A nanobody against a bacterial restriction endonuclease subunit S

A lysine projecting from a loop was the most distinctive residue of this site, its positive charge surrounded by acidic, amide and aromatic side chains of the binder. The target was a bacterial restriction endonuclease subunit S, possibly a single domain of it, and the binder was a nanobody of 121 residues.

Target sequence: MKFKEYLLKDIATITMGQSPKSQFYNEDGKGIEFLQGVRTFGEDFPYFDTYTTKYNRLAHKNSILFSVRAPVGRVNWATKNIAIGRGVASISVKDMVYDRYVYYFFKKMGSFYDKKGECKIFCVNF

Starting nanobody: QVQLVESGGGLVQAGGSLRLSCAASGFTVRDNTMWWYRQAPGKEREWVAAIGYGGGETWYADSVKGRFTISRDNAKNTVYLQMNSLKPEDTAVYYCNVDVDYSPYEEEEYWGQGTQVTVSA

The two are predicted to dock like this:
């Protein structure tokens, strides 16, 4: 992307998170894994301590998880289908040949988004 | 503004059927998980069924599984609850519900006015 600029919406489908209703949360592994925010992001892959049996929004396996709350701009890979809360967006790259390029682009640019304290790209598209 | 309007409730004999409707405005039912709750007299409101956003999954409380079917019509922006094999314990006010996010920091929960379902023995 150093010589080309694309609008993110042209190359990816973006799903903004929406927390499941709290009555369906559990720590017992029932249902699917749930990410409320960046707290359980790892270097490249999240870990899970919360689950939900019903959800409002889902990140699909192999999509890019993006933090939309402070610290804004951290990324991880969705290792499975994951319920995502308000602090997380999912970026599904339309041409999967480029998903690693998009991932590492955001990984290098994450501090820029955090310094602004806002999620302009995703908030505008929300 | 977000608005949910339930209809289709009424009085029915045990074993009968009703179809509830929830007409939505101010948001798109296709893009949101839609929820049905009910509240019987003197009891807490309880979850009944949900249909996930898009062409998403359906979920049912154990007490209604196999008898109730949730569906949506995206062209009419409307959610339905088909209730079959009704029992007296299904007597309640039925509410349609949605969570709408306006930003990563701001969400609102909306409820309809409810529609009464009464199942006589």
């Amino acid at each position: 992307m150093k010589f080309k600029e694309y609008l993110l919406k042209d190359i990816a489908t973006i799903t903004m998170g929406q927390s499941p209703k709290s009555q369906f949360y559990n720590e017992d592994g029932k249902g699917i894994e749930f990410l409320q925010g960046v707290r359980t992001f790892g270097e490249d892959f999240p870990y899970f301590d919360t689950y939900t049996t019903k959800y409002n929004r889902l990140a699909h396996k192999n999509s890019i998880l993006f933090s939309v709350r402070a610290p804004v701009g951290r990324v991880n890979w969705a290792t499975k289908n994951i319920a995502i809360g308000r602090g997380v967006a999912s970026i599904s790259v339309k041409d999967m040949v480029y998903d690693r390029y998009v991932y590492y682009f955001f990984k290098k640019m994450g501090s820029f988004y955090d310094k602004k304290g806002e999620c302009k790209i995703f908030c505008v598209n929300f | 503004q977000v608005q949910l309007v339930e209809s289709g409730g009424g009085l029915v004999q045990a074993g009968g059927s009703l179809r509830l409707s929830c007409a939505a405005s101010g948001f798109t039912v296709r893009d949101n998980t839609m929820w049905w709750y009910r509240q019987a007299p003197g009891k807490e409101r309880e979850w009944v069924a949900a249909i996930g956003y898009g062409g998403g999954e359906t979920w049912y409380a154990d007490s209604v599984k196999g008898r109730f079917t949730i569906s949506r019509d995206n062209a009419k922006n409307t959610v339905y609850l088909q209730m079959n094999s009704l029992k007296p314990e299904d007597t309640a006010v039925y509410y349609c519900n949605v969570d709408v996010d306006y930003s990563p920091y701001e969400e609102e929960e909306y409820w309809g006015q409810g529609t009464q379902v009464t199942v006589s023995a």

Residues were numbered sequentially along each chain, not by an antibody scheme. The lysine, target Lys21, met binder Trp35, Tyr37, Asn97, Asp99 and Glu109. The nanobody's CDR1 and CDR2 loops lay along target Lys54 to Leu58, while CDR3 reached target Gln18, Val68, Arg69 and Arg86. All structures were modelled, so every effect on binding was a prediction rather than a measurement. Each mutant was compared with its parent, the best design up to that point.

1. The mutant bearing asparagine in place of Glu57 and serine in place of Glu107 was predicted to bind far worse than the parent. Binder Glu57 had hydrogen-bonded to target Tyr55, and Glu107 had formed a salt bridge with target Arg86. The mutant could not be placed reliably on the target. Losing either carboxylate might have been responsible, and neither substitution was kept.

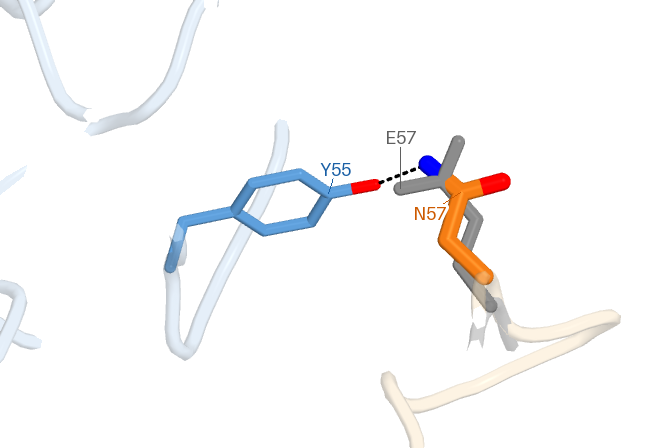
Asparagine (orange) in place of binder Glu57 (gray), with target Tyr55 (blue). Only one of the repeated predictions is pictured each time, with dashes for its possible hydrogen bonds; the discussion ignores those that don't recur across predictions.

2. Introducing leucine in place of Asp99 and proline in place of Asp101 gave a steep decline in predicted binding. Asp99 had paired with target Lys21 and hydrogen-bonded to Asn56 and, through its own backbone, Gln18; Asp101 had rested against that glutamine. No dependable pose emerged. Leucine offered the lysine no countercharge, and proline may have distorted CDR3. The parent stayed.

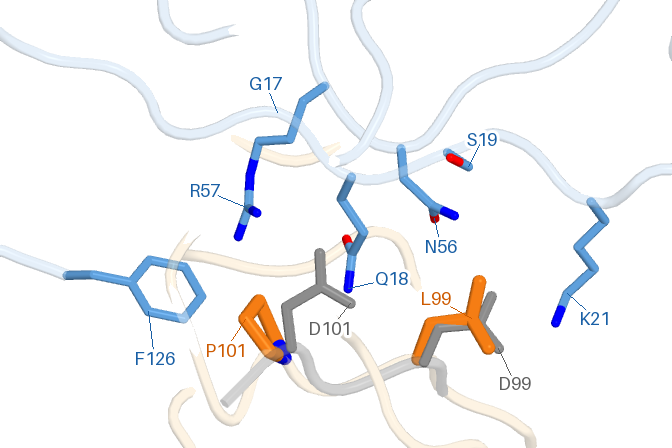
Leucine and proline in place of Asp99 and Asp101, with target Gln18, Lys21 and Asn56.

3. With threonine in place of Tyr102 and phenylalanine in place of Tyr105, the computed outcome against the parent was positive for binding. Tyr105 had lain against target Arg69, whereas Phe105 nestled against Met16, Val68 and Cys123 and hydrogen-bonded to Arg69 through its backbone. Shedding the hydroxyl plausibly suited this nonpolar patch. Binder Asp101 also gained a hydrogen bond to target Gln18 and a salt bridge with Arg57, while binder Pro104 left Val68. Position 102 made no lasting contact either way, though an indirect contribution remained possible. Both substitutions were carried forward.

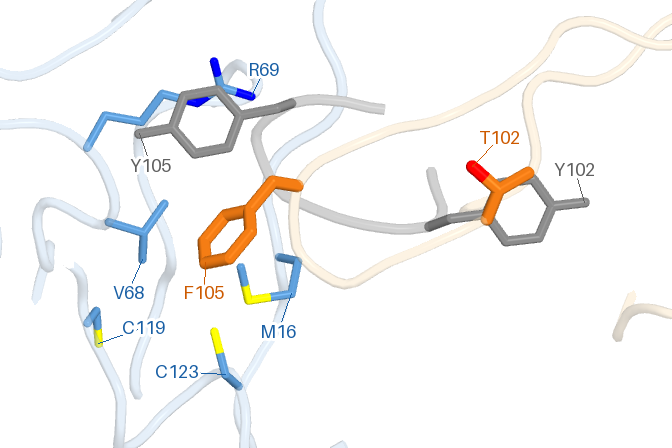
Threonine and phenylalanine in place of Tyr102 and Tyr105, with target Met16, Val68, Arg69 and Cys123.

4. The mutant with glutamate in place of Asp101 and tryptophan in place of Phe105 was, as modelled, a worse binder than the parent. Glu101 only grazed target Met16 and Gln18, giving up the hydrogen bond to Gln18 and the salt bridge with Arg57. Trp105 retained target Met16, Val68 and Arg69 but lost Cys123. Either side chain may have been too large for its position, and both were discarded.

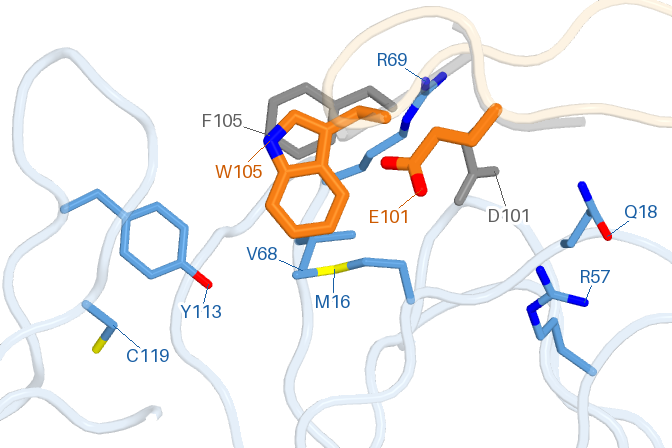
Glutamate and tryptophan in place of Asp101 and Phe105, with target Met16, Gln18, Arg57 and Val68.

5. The prediction was that valine in place of Glu57 and isoleucine in place of Phe105 greatly weakened binding. Valine could not reproduce the hydrogen bond to target Tyr55, and branched isoleucine may have fitted the Met16, Val68 and Cys123 patch less well than a flat ring. Without a trustworthy model of the complex, both explanations remained inferences. The parent was retained.

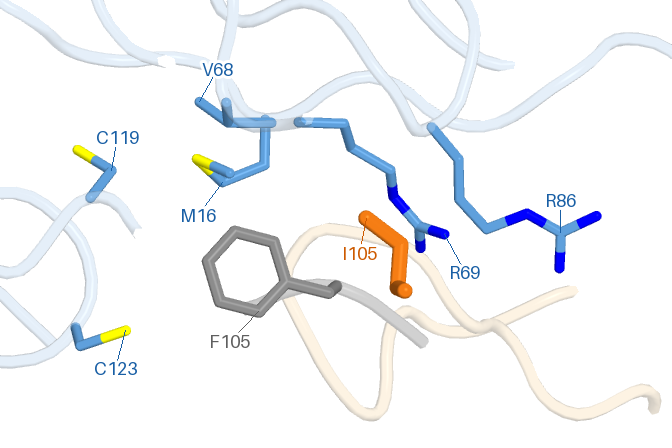
Isoleucine in place of Phe105, with target Met16, Val68, Arg69 and Cys123.

6. With leucine in place of Glu57 and threonine in place of Val100, the nanobody was expected to bind far worse. Val100 had only brushed target Gln18, and the mutant's own contacts were unresolved. Every replacement of Glu57 had now accompanied a large loss, suggesting that its charge or its bond to target Tyr55 mattered, although it was never changed alone. This pair was dropped.

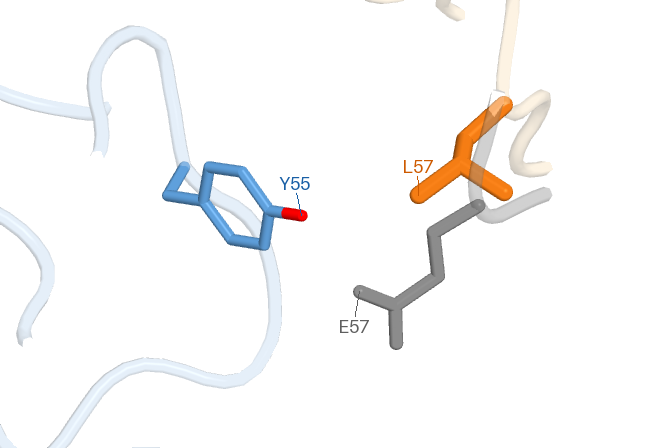
Leucine in place of Glu57, with target Tyr55.

7. The mutant bearing valine in place of Tyr53 and serine in place of Glu106 was predicted to hold the target about as well as the parent. Tyr53 had leaned on target Thr15, Arg57 and Leu58, whereas the smaller valine just reached Asn56. Position 106 skimmed target Arg86 before and after. The lost ring contacts seemed dispensable, unless the serine compensated for them. The parent was left unchanged.

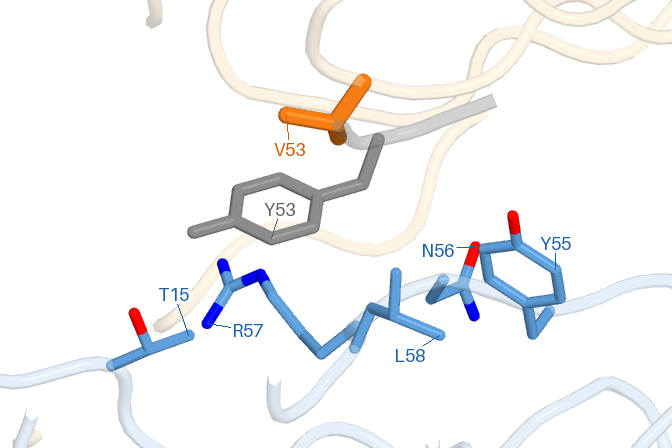
Valine in place of Tyr53, with target Thr15, Asn56, Arg57 and Leu58.

8. Introducing glutamine in place of Asn97 brought a sharp decline in predicted binding. Asn97 had hydrogen-bonded to target Lys21, and the mutant had no credible bound pose. Glutamine preserved the amide but added a methylene, so this lone substitution suggested that the space beside the lysine demanded a precise length. Asn97 was kept.

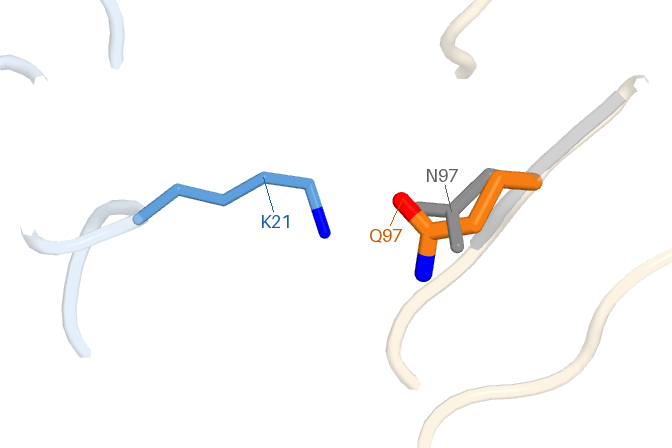
Glutamine in place of Asn97, with target Lys21.

9. For asparagine in place of Trp35 and threonine in place of Asp99, the computed outcome was strongly negative for binding. Trp35 had spread across target Lys21, Phe24 and Lys54 and hydrogen-bonded to Asn56. The new contacts could not be established, but asparagine lacked the indole's broad surface, and threonine lacked the charge that had paired with Lys21. Either loss might have sufficed, and the parent stood.

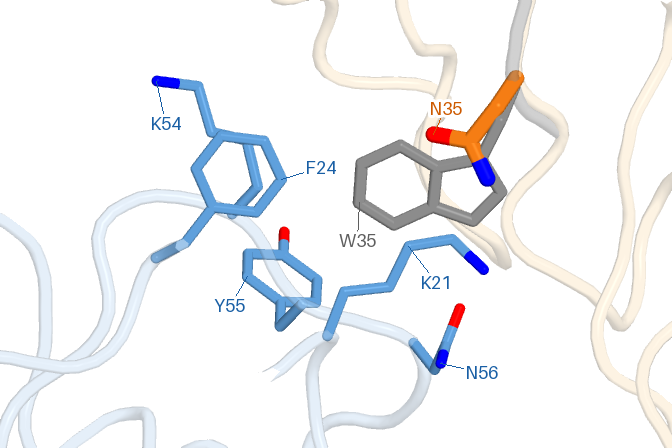
Asparagine in place of Trp35, with target Lys21, Phe24, Lys54 and Asn56.

10. The mutant with arginine in place of Tyr53 and glycine in place of Asp99 was, by prediction, a far worse binder than the parent. It found no convincing position on the target and was set aside. Since valine had been tolerated at 53, suspicion fell on the loss of Asp99's bonds to target Lys21 and Asn56, though target Arg57 could also have repelled the new arginine.

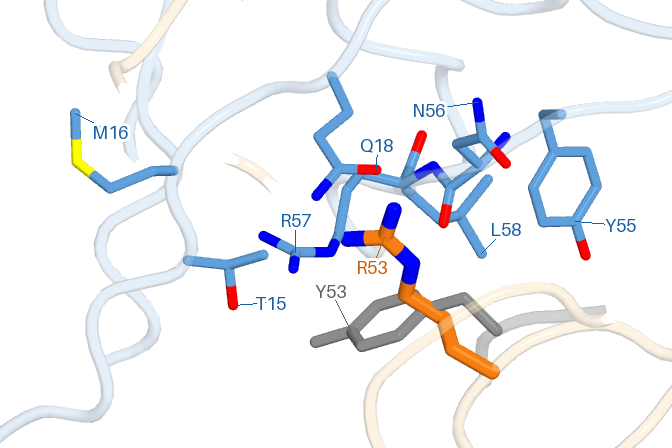
Arginine in place of Tyr53, with target Thr15, Asn56, Arg57 and Leu58.

11. The prediction was that asparagine in place of Asp101 and aspartate in place of Glu107 strengthened binding. Asn101 exchanged the salt bridge with target Arg57 for a hydrogen bond, kept the bond to Gln18 and added one to the backbone of Gly17. An amide, able both to donate and to accept, plausibly suited these mixed partners. The shorter Asp107 stopped resting on target Arg86 but preserved their salt bridge, and binder Phe105 lost touch with target Met16. The two substitutions were not tested separately, and both entered the parent.

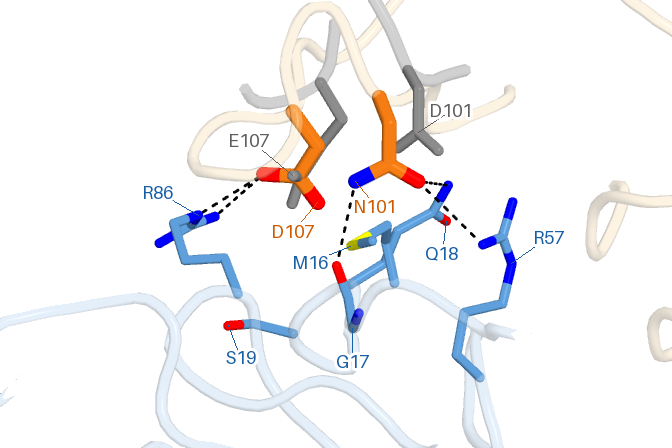
Asparagine and aspartate in place of Asp101 and Glu107, with target Gly17, Gln18, Arg57 and Arg86.

12. With alanine in place of Thr33 and lysine in place of Tyr53, the nanobody was expected to bind much more weakly. Thr33 had hydrogen-bonded to the target backbone at Tyr55 and Asn56, and Tyr53 to that at Leu58. Alanine had no hydroxyl to offer, and lysine may have brought a like charge too near target Arg57. No reliable complex was obtained, and neither substitution survived.

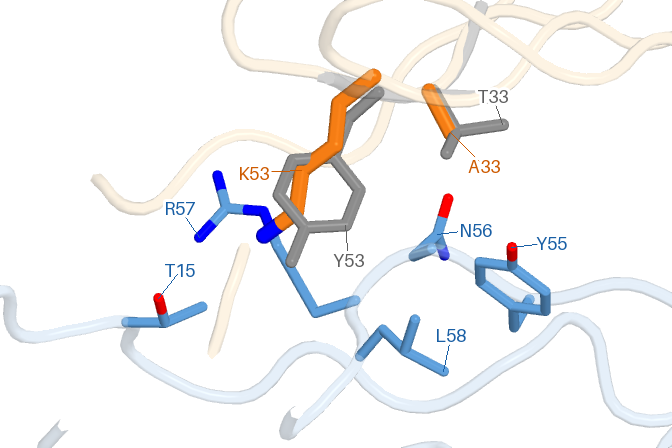
Alanine and lysine in place of Thr33 and Tyr53, with target Tyr55, Asn56, Arg57 and Leu58.

13. The mutant bearing glutamine in place of Asn101 was predicted to bind worse than the parent. The hydrogen bonds to target Gly17, Gln18 and Arg57 gave way to glancing contact with Met16, Gly17 and Gln18. Elsewhere, binder Thr33 lost its bond to the backbone of target Asn56, while binder Tyr37 gained contacts with target Lys21 and Gln23. As with glutamate earlier, the longer side chain apparently overshot its partners. Asn101 remained.

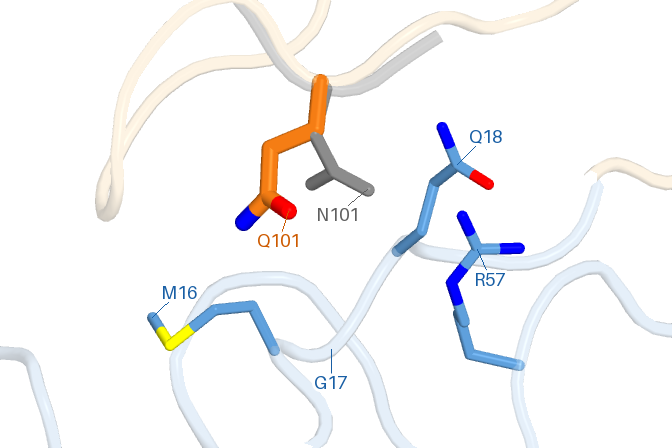
Glutamine in place of Asn101, with target Met16, Gly17, Gln18 and Arg57.

14. Introducing valine in place of Gly52 gave an improvement in predicted binding. Glycine had made no persistent contact, whereas valine settled against target Tyr55. The added nonpolar contact apparently outweighed two losses: binder Thr33's bond to the Tyr55 backbone and binder Tyr53's packing against target Leu58. This mutant became the parent.

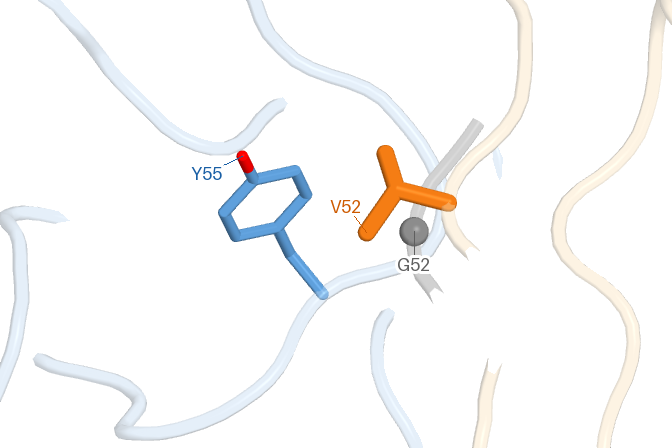
Valine in place of Gly52, with target Tyr55.

15. For glutamine in place of Tyr53 and phenylalanine in place of Val100, the computed outcome was heavily negative for binding. Tyr53 had covered target Thr15, Asn56 and Arg57 and bonded to the Leu58 backbone, while Val100 had scarcely met Gln18. Given the earlier tolerance of valine at 53, a bulky ring at 100 may have disturbed CDR3, but the pose was too uncertain to tell. Both substitutions were rejected.

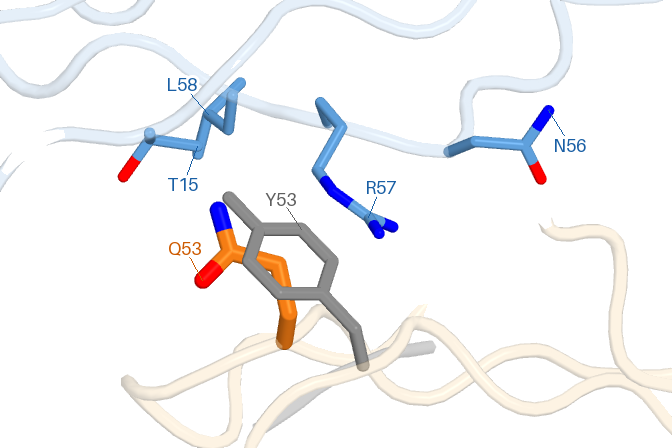
Glutamine in place of Tyr53, with target Thr15, Asn56, Arg57 and Leu58.

The best design was mutant 14, which had accumulated Val52, Asn101, Thr102, Phe105 and Asp107. It was predicted to bind far better than the starting nanobody, with a confidently modelled interface.

Final nanobody: QVQLVESGGGLVQAGGSLRLSCAASGFTVRDNTMWWYRQAPGKEREWVAAIVYGGGETWYADSVKGRFTISRDNAKNTVYLQMNSLKPEDTAVYYCNVDVNTSPFEDEEYWGQGTQVTVSA

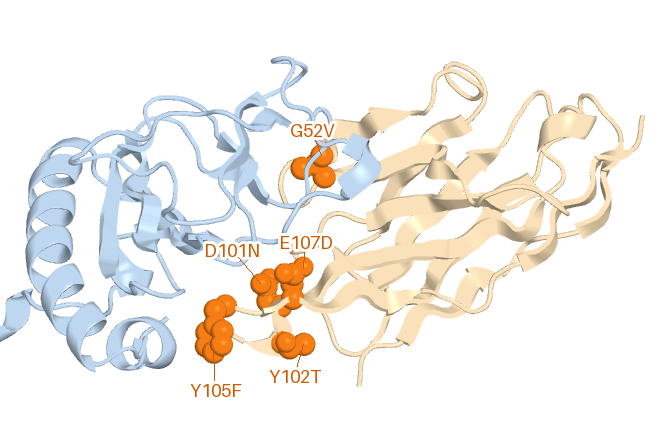
The whole final complex, with the target pale blue, the binder pale orange and the side chains that differ from the start as orange spheres.

Taken together, the predictions favored a binder that surrounded target Lys21 with a broad aromatic ring at 35, a short amide at 97 and carboxylates at 99 and 109, although 109 was never varied. Along target Lys54 to Leu58, they favored a small hydrophobic side chain at binder position 52, alongside the hydroxyl of Thr33 and the untested Trp47 and Trp59. In CDR3 they favored asparagine at 101 for target Gly17, Gln18 and Arg57, phenylalanine at 105 for Val68, and an acid at 107 for Arg86, the last two on the evidence of paired substitutions only.

The predictions most directly disfavored lengthening the amides at 97 and 101. Paired substitutions also argued against removing Thr33, Trp35, Asp99 or Glu57, even though Glu57 was not among the final contacts, and less clearly against altering Val100 or placing a positive charge at 53. At this largely polar, positively charged site, the reach of a side chain appeared to matter along with its chemistry.